# Substitutions in a nanobody designed against the response regulator Rcp1

The nanobody covered a surface of the bacterial response regulator Rcp1 formed by a helix, a neighbouring strand and a loop, where arginines and a lysine lay among hydrophobic side chains. All structures and binding outcomes described here came from computation, and none was measured.

Target sequence: MQRDRTVGRPMEILLVEDSLTAARLTMATLRGGHLQHRITWVPNGEEAIEFVFQRGKFSRAPRPDLILLDLGLPKRDGREVLQEIKADPDLLQIPIVVLTASTSEEDRIVSERLKVESYLTKPIDMNRFLEVIKELSRFWRADMILPGPAASSQQSG

Starting nanobody sequence: QVQLVESGGGSVQAGGSLRLSCAASGTTLSDSQVGWFRQAPGKEREGVAALFAPYGSTYYADSVKGRFTVSLDNAKNTVYLQMNSLKPEDTALYYCAAVDFYIPGSLEPELYDYWGQGTQVTVSA

Co-folded model of the target and the binder:
Amino acid sequence: MQRDRTVGRPMEILLVEDSLTAARLTMATLRGGHLQHRITWVPNGEEAIEFVFQRGKFSRAPRPDLILLDLGLPKRDGREVLQEIKADPDLLQIPIVVLTASTSEEDRIVSERLKVESYLTKPIDMNRFLEVIKELSRFWRADMILPGPAASSQQSG
Amino acid sequence: QVQLVESGGGSVQAGGSLRLSCAASGTTLSDSQVGWFRQAPGKEREGVAALFAPYGSTYYADSVKGRFTVSLDNAKNTVYLQMNSLKPEDTALYYCAAVDFYIPGSLEPELYDYWGQGTQVTVSA
């Protein structure tokens, strides 16, 4: 039996998105791609903070490897979420990618000089998402499964 | 196409036990959140228990805590609901549901994508 040479754990992604329709589209796009991942969806900033800090009902959840964050959230502004996460030295190692509704919104948000690692315009394009994963290579730990395993990189369609 | 098939329902006297099964095809339950729901006549569907196997996270409605246990058999791609100390108010049509991502603590039916047809549980006094 020819074994898959991918060894490790899937990337833990936290999706912070108040629209169920947008969240389902994002999750469907990621499921169809070449990234092994596990995704958790929370619909607001309050739950995002509770999840990242492993409070209450999230005490059994792992710390995310990547946060996809929509800034326009109910209960807590996405900028407040960023501020709280970036203020914690243990959480600074988690890359945050901001989700935007359009390229014009992205340009405006980039001008705010938020301390985030990248931006993606919704609906997410899987090729662009994988480019972002490559750009963030300094954040990935050795035990994670990453796109393009060595055994399949030459034969990947 | 995802299919969920419940079984194990039936009639039992109060204080008895039943184990419901939910066998899945077209999805891998070990990567999914699975919920058990029930609907009594004249009532709205309510969440009973949920499991997200990758984190070992389980959630139970207050009305069933300590009496019901959810578990997963990875090899059979089947989730179970062990129901002990059954009461007449547990009488309902029980549904298995699944969604392909983690929704921490959710017993909200509208957040689940795939549903079984249900299996009847009847508890007589």
């Amino acid at each position: 039996m020819q074994r898959d040479r991918t060894v490790g754990r899937p990337m833990e992604i936290l999706l912070v998105e108040d629209s169920l329709t947008a969240a389902r589209l994002t999750m469907a796009t990621l499921r169809g791609g070449h990234l092994q991942h596990r995704i958790t969806w929370v619909p607001n900033g309050e739950e995002a903070i509770e999840f990242v800090f492993q409070r209450g009902k999230f005490s059994r959840a792992p710390r995310p490897d990547l946060i996809l964050l929509d800034l326009g959230l109910p209960k807590r502004d996405g900028r407040e979420v960023l501020q709280e996460i970036k203020a914690d030295p243990d959480l600074l190692q988690i890359p945050i990618v901001v989700l935007t509704a359009s390229t014009s919104e992205e340009d405006r948000i980039v001008s705010e000089r938020l301390k985030v690692e990248s931006y993606l315009t919704k609906p997410i394009d899987m090729n662009r998402f994988l480019e972002v994963i490559k750009e963030l290579s300094r954040f990935w730990r050795a035990d994670m499964i990453l796109p393009g395993p060595a055994a399949s990189s030459q034969q990947s369609g | 196409q995802v299919q969920l098939v419940e079984s194990g329902g039936g009639s039992v006297q109060a204080g008895g036990s039943l184990r419901l099964s939910c066998a899945a095809s077209g999805t891998t339950l070990s990567d999914s959140q699975v919920g058990w729901f029930r609907q009594a006549p004249g009532k709205e569907r309510e969440g009973v228990a949920a499991l997200f196997a990758p984190y070992g996270s389980t959630y139970y409605a207050d009305s069933v805590k300590g009496r019901f246990t959810v578990s997963l058999d990875n090899a059979k791609n089947t989730v179970y609901l062990q129901m002990n100390s059954l009461k007449p108010e547990d009488t309902a049509l029980y549904y298995c549901a699944a969604v392909d991502f983690y929704i921490p603590g959710s017993l909200e039916p509208e957040l689940y994508d795939y549903w079984g047809q249900g299996t009847q549980v009847t508890v007589s006094a």

Residues were numbered sequentially along each chain, without an antibody numbering scheme. Substitutions always refer to the binder. Each variant was made from, and compared with, the best design up to that point, termed the template.

## 1. Y55->W + D100->S + L111->R

Predicted binding after Y55->W + D100->S + L111->R was greatly reduced. In the template, CDR2 residue Y55 hydrogen-bonded to target E12 and lay against target R38, A61 and P62. In CDR3, D100 formed a salt bridge with target R31, and L111 contacted target L20 and W41. The variant could not be placed reliably. A bulkier ring, a lost salt bridge or a new positive charge near target R24 could each have contributed.

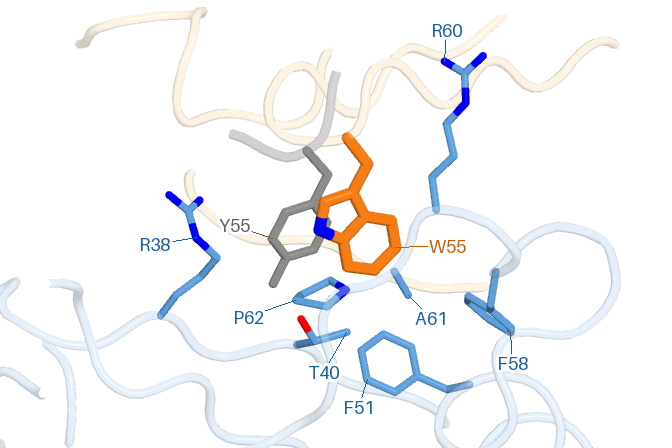
Y55->W near target R38, A61 and P62, with the old side chain in gray, the new one in orange and target residues in blue. In every panel, a dashed line is a polar contact in that particular model; only those that persist from model to model count as bonds in the text.

## 2. D113->H

Owing to D113->H, the modelled complex weakened. CDR3 residue D113 had formed a salt bridge with R24 on the target helix. The variant's position was uncertain, but a mostly neutral histidine would be a poor replacement for the carboxylate in that charge pair.

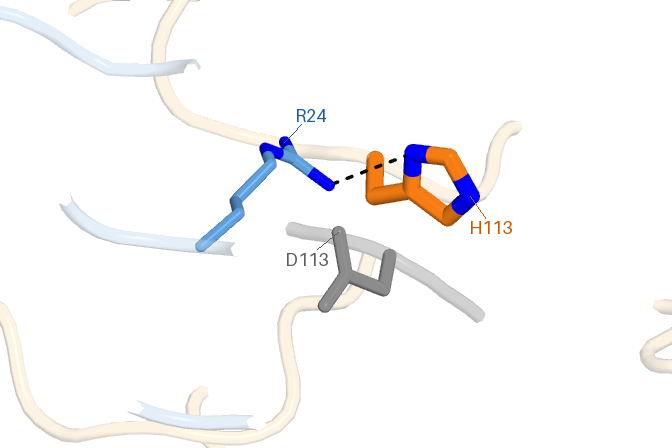
D113->H beside target R24.

## 3. P54->Y

The P54->Y variant was predicted to bind the target worse. The compact proline in CDR2 had rested against target R38. No dependable binding geometry emerged for tyrosine, whose large ring may have been difficult to fit there.

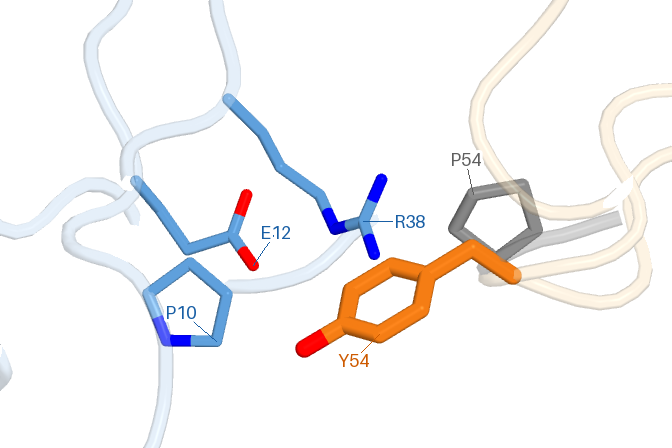
P54->Y near target P10, E12 and R38.

## 4. F101->I + Y102->K + I103->A

Computed binding by the F101->I + Y102->K + I103->A variant trailed far behind that of the template. In CDR3, F101 had contacted target M27, I39 and W41, while Y102 paired its backbone with I39 and W41 of the target strand. Binder I103 only grazed target W41. The variant had no well-defined placement. Removing adjacent aromatic rings and adding a lysine near target R38 plausibly disturbed this segment, although the effects were not separated.

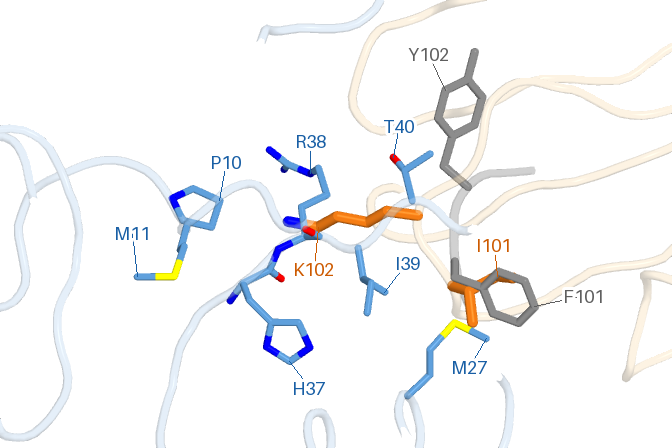
Y102->K and F101->I, laid onto the earlier design's pose, near target M27, R38, I39 and T40.

## 5. F52->I + G56->Q + D100->N

When F52->I + G56->Q + D100->N was introduced, the prediction for binding was an improvement. In CDR2, I52 gave up the contact that F52 had made with target R38, and Q56, like the glycine, only brushed target R60. In CDR3, N100 replaced the salt bridge to target R31 with a hydrogen bond involving backbone.

Elsewhere, binder F101 gained contact with target R24 and binder Y102 with target R38, while binder Y55 drew away from target R38 and A61. These mixed changes did not clearly explain the gain, but the salt bridge was evidently dispensable in this combination. The variant became the template.

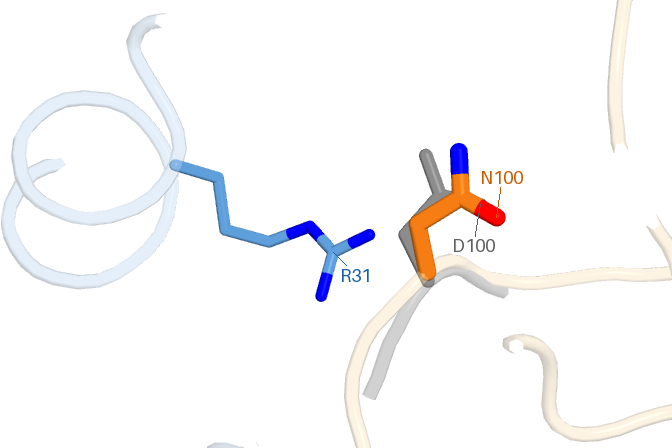
D100->N beside target R31.

## 6. S57->A + Y102->P + L111->D

S57->A + Y102->P + L111->D strongly destabilized the modelled complex, leaving its geometry unresolved. Binder S57 had made only marginal contact with target R60. Proline lacks an amide hydrogen, so at binder position 102 it could not have maintained the full backbone pairing with target I39 and W41. Aspartate at 111 also put a charge where leucine had met hydrophobic target L20 and W41. Either change was a plausible cause.

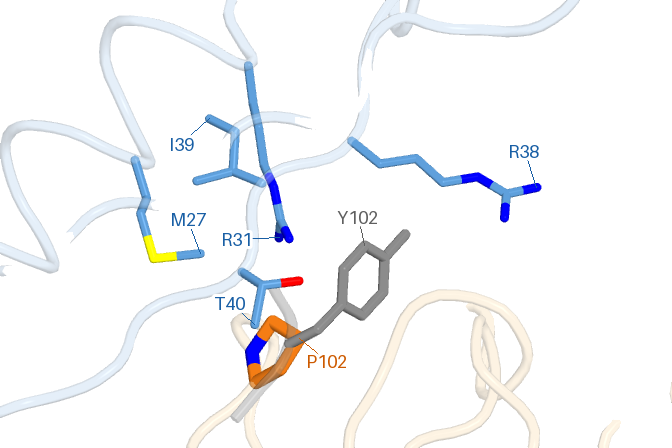
Y102->P near target R38, I39 and T40.

## 7. Y55->Q + Y102->L + P104->L

After Y55->Q + Y102->L + P104->L, predicted binding fell sharply. In the template, binder Y55 hydrogen-bonded to target E12 and T40, binder Y102 lay across target R38 and T40, and CDR3 residue P104 sat against target T40, F51 and F58. No reliable pose was obtained. All the substitutions removed rings around target T40, which may have spoiled the fit collectively.

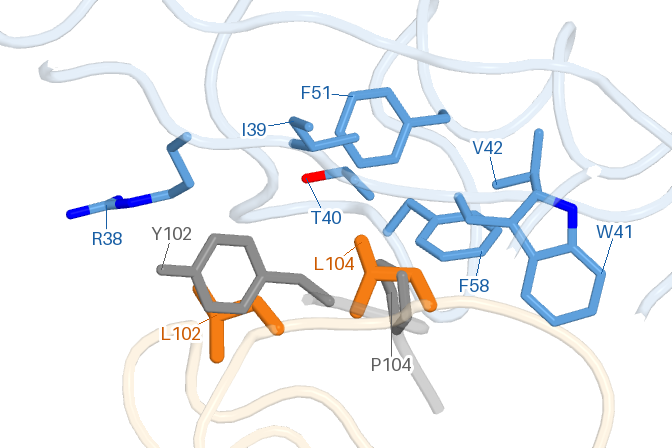
P104->L and Y102->L near target R38, T40, F51 and F58.

## 8. D31->W + Y55->H + Y102->L

With D31->W + Y55->H + Y102->L, the computed complex weakened greatly and had no settled arrangement. Binder D31, in CDR1, had made no persistent target contact, whereas both tyrosines lay within the interface. Y102->L recurred from the preceding variant, which cast suspicion on it without isolating its effect.

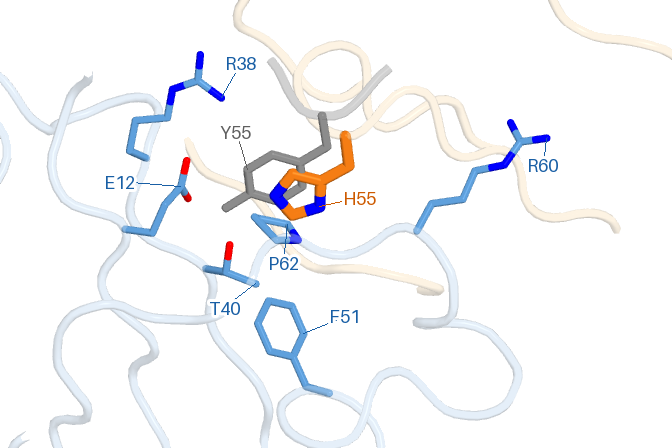
Y55->H near target E12, T40, F51 and P62.

## 9. F101->W + Y102->S + L111->I

The F101->W + Y102->S + L111->I variant was expected to bind the target worse. Binder W101 kept the phenylalanine's contacts and added target I39. Binder S102 preserved the strand pairing but no longer reached target R38. Binder I111 retained a backbone-mediated hydrogen bond to target R24 but lost target L20 and W41, and the bond between binder N100 and target R31 disappeared. The strand pairing thus did not require tyrosine, and the decline may have reflected lost side-chain packing.

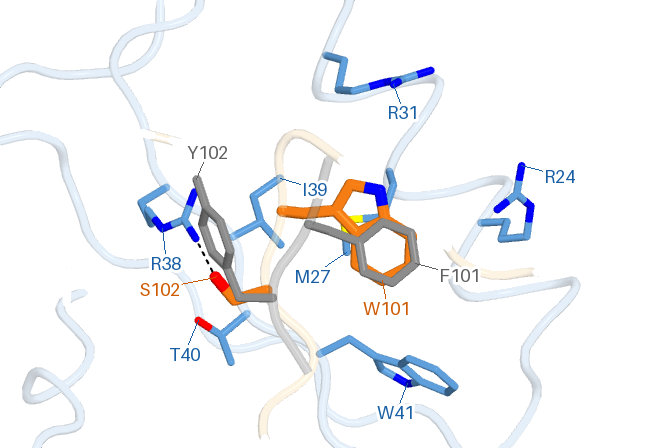
F101->W and Y102->S near target M27, R38, I39 and W41.

## 10. Y55->T

Predicted binding by the Y55->T variant fell short of that of the template. Threonine made a hydrogen bond to target R60 involving backbone, but lost the tyrosine's bonds to target E12 and T40 and its packing on target E12 and P62. Binder F101 and P104 also lost contact with target R24 and F51, respectively. The short side chain probably could not span the space the ring had filled.

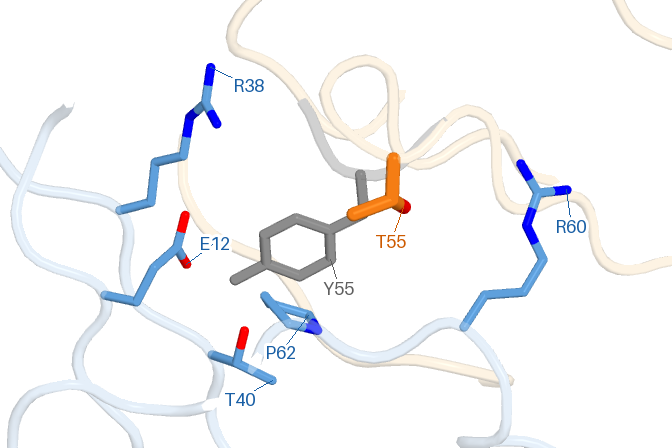
Y55->T near target E12, T40, R60 and P62.

## 11. Y55->I

On introduction of Y55->I, the computed verdict for binding was severe impairment, with no credible placement on the target. Isoleucine offered neither a flat ring to lie against target P62 nor a polar group for target E12 or T40. Hydrophobicity alone appeared insufficient here.

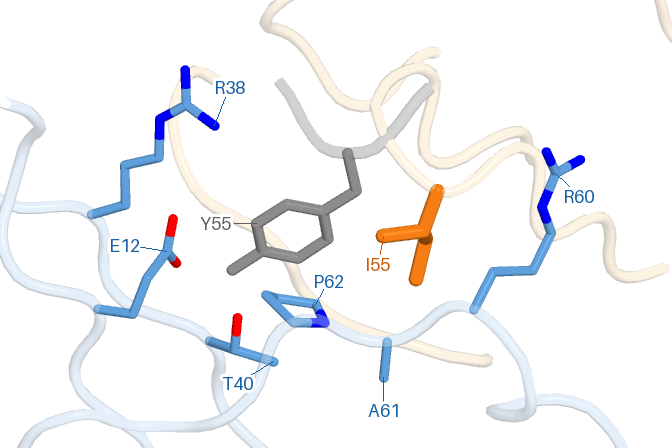
Y55->I near target E12, T40 and P62.

## 12. Y55->H

Y55->H left the predicted stability of the complex about the same. Histidine lost target E12 but kept the hydrogen bond to target T40 and contact with target P62, adding packing on target T40 and F51. Binder N100 lost its bond to target R31.

Set against threonine and isoleucine, this suggested that the site suited a modestly sized aromatic ring with a hydrogen-bonding group. It also implied that histidine alone did not account for the decline of variant 8. The template kept Y55.

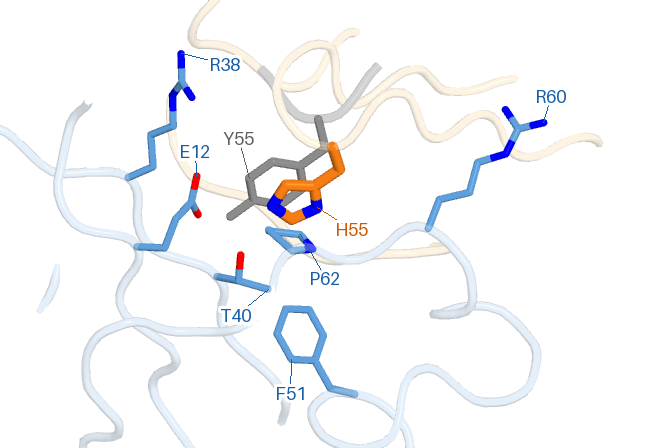
Y55->H among target E12, T40, F51 and P62.

## 13. Y59->W + Y102->F + P104->R

Modelled binding after Y59->W + Y102->F + P104->R was much reduced, and the variant could not be positioned with confidence. CDR2 residue Y59 had lain against target K57 and hydrogen-bonded to its backbone, a geometry tryptophan would be unlikely to reproduce. Y102->F removed only a hydroxyl, whereas P104->R brought a charge to aromatic target F51 and F58. The individual contributions remained unknown.

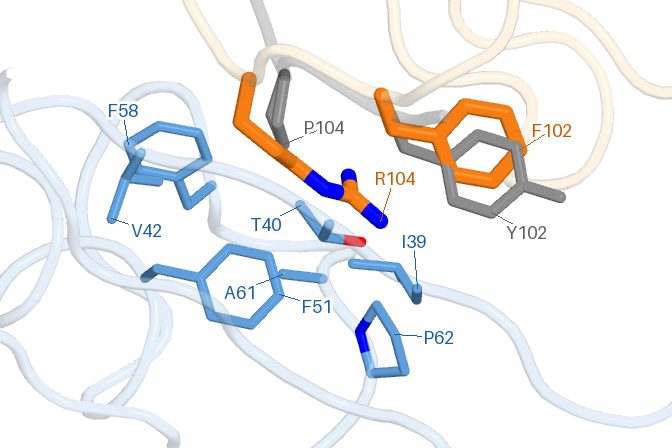
P104->R and Y102->F near target T40, F51 and F58.

## 14. P104->V

Owing to P104->V, the predicted complex weakened markedly. Valine kept target F58, contacted target V42 and formed a backbone hydrogen bond with target W41, but lost target T40 and F51.

Other contacts shifted as well. Binder Q56 bonded to target R60, and target R31 engaged binder F101 and D113 in place of N100, while binder F101 left target R24. The new contacts evidently did not compensate, perhaps because valine left the patch around target T40 and F51 poorly filled.

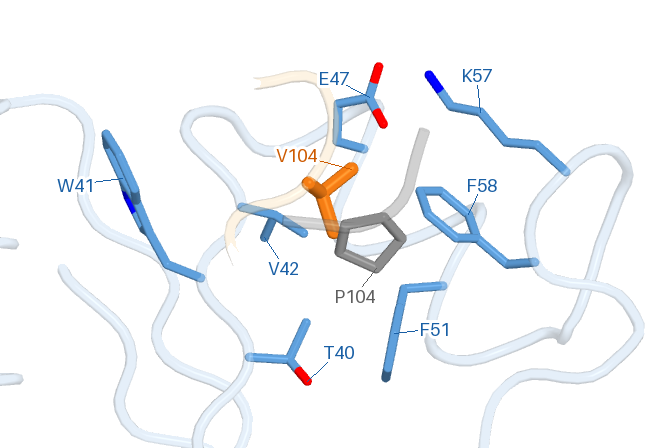
P104->V near target T40, W41, V42, F51 and F58.

## 15. G105->Q

The G105->Q variant bound the target worse in the prediction. The CDR3 glycine had only skimmed target K57, whereas glutamine lay against target E47 and K57. Binder D31 gained a salt bridge with target R38, and binder Y55 gained target F51 and A61 but lost its bond to target E12. Binder N100 and F101 lost their links to target R31 and R24, respectively. Glycine may have allowed a loop shape that suited the wider interface.

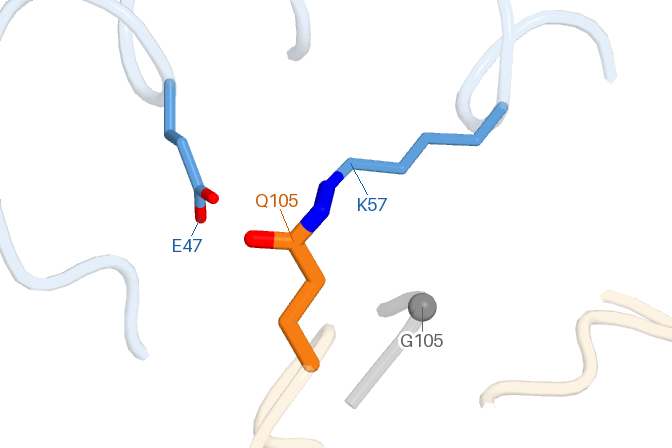
G105->Q beside target E47 and K57.

## 16. P104->Y

Predicted binding by the P104->Y variant far surpassed that of the template. Tyrosine kept the proline's contacts with target T40, F51 and F58, extended to target K57 and A61, and made a hydrogen bond to K57 involving backbone. Binder Y55 regained target R38 but lost its bond to target T40, and binder L111 lost target W41.

A broad aromatic ring probably filled this phenylalanine-lined patch more completely than proline or valine had. The variant became the template.

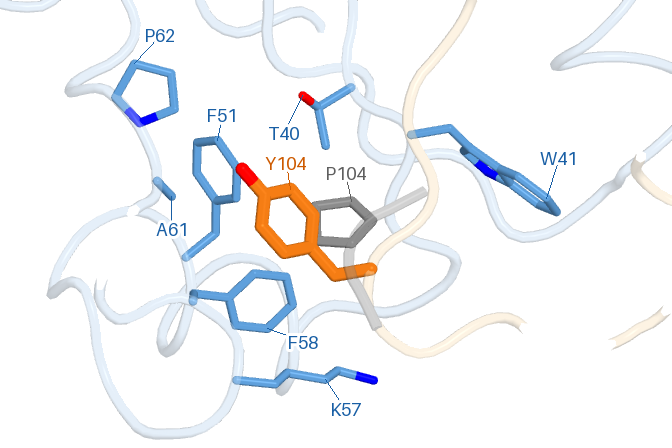
P104->Y among target T40, F51, K57, F58 and A61.

## 17. S32->D + P54->A + S57->A

When S32->D + P54->A + S57->A was introduced, predicted binding improved. CDR1 position 32 made no lasting target contact before or after. In CDR2, A54 preserved the contact with target R38, and A57 settled against target R60, which serine had scarcely reached. Binder Y104 lost its packing on target K57.

The alanine's contact with the arginine may have helped, as may added negative charge near a basic surface, but no substitution was tested alone. The variant was retained.

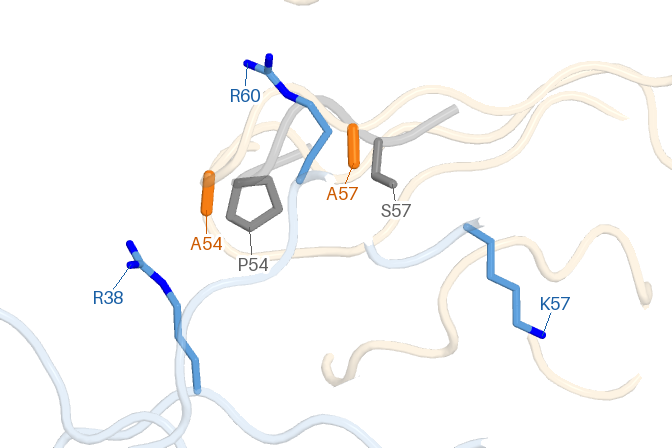
P54->A and S57->A near target R38, K57 and R60.

## Final design and preferences of the target

Variant 17 was the best design overall, with a confidently modelled interface and predicted binding far better than at the start. It carried S32->D + F52->I + P54->A + G56->Q + S57->A + D100->N + P104->Y.

Final sequence: QVQLVESGGGSVQAGGSLRLSCAASGTTLSDDQVGWFRQAPGKEREGVAALIAAYQATYYADSVKGRFTVSLDNAKNTVYLQMNSLKPEDTALYYCAAVNFYIYGSLEPELYDYWGQGTQVTVSA

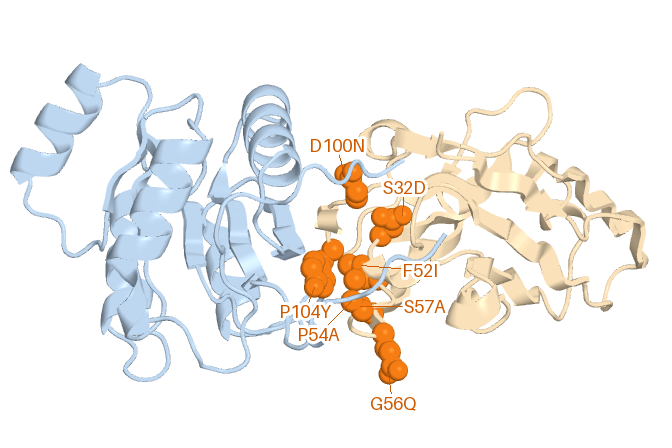
The final complex, with the target in pale blue, the binder in pale orange and side chains that differ from the start as orange spheres.

In CDR3, the predictions favored backbone pairing of binder position 102 with target I39 and W41, together with tyrosine at 104 against target T40, F51, F58 and A61. Aspartate at binder 113 suited target R24, whereas neutral asparagine at 100 sufficed beside target R31. The best designs also kept F101 against target M27, Y102 across target R38 and L111 against target L20, although these were changed only in combinations.

In CDR2, the predictions favored tyrosine or histidine at 55, near target P62, and a small residue at 54, beside target R38. The final binder also met target R60 through Q56 and A57, and target K57 through Y59.

The predictions disfavored tyrosine at binder position 54, threonine or isoleucine at 55, valine at 104, glutamine in place of G105 and histidine in place of D113. Proline at 102 and charged residues at 104 or 111 were also chemically suspect, though that evidence came only from combined substitutions.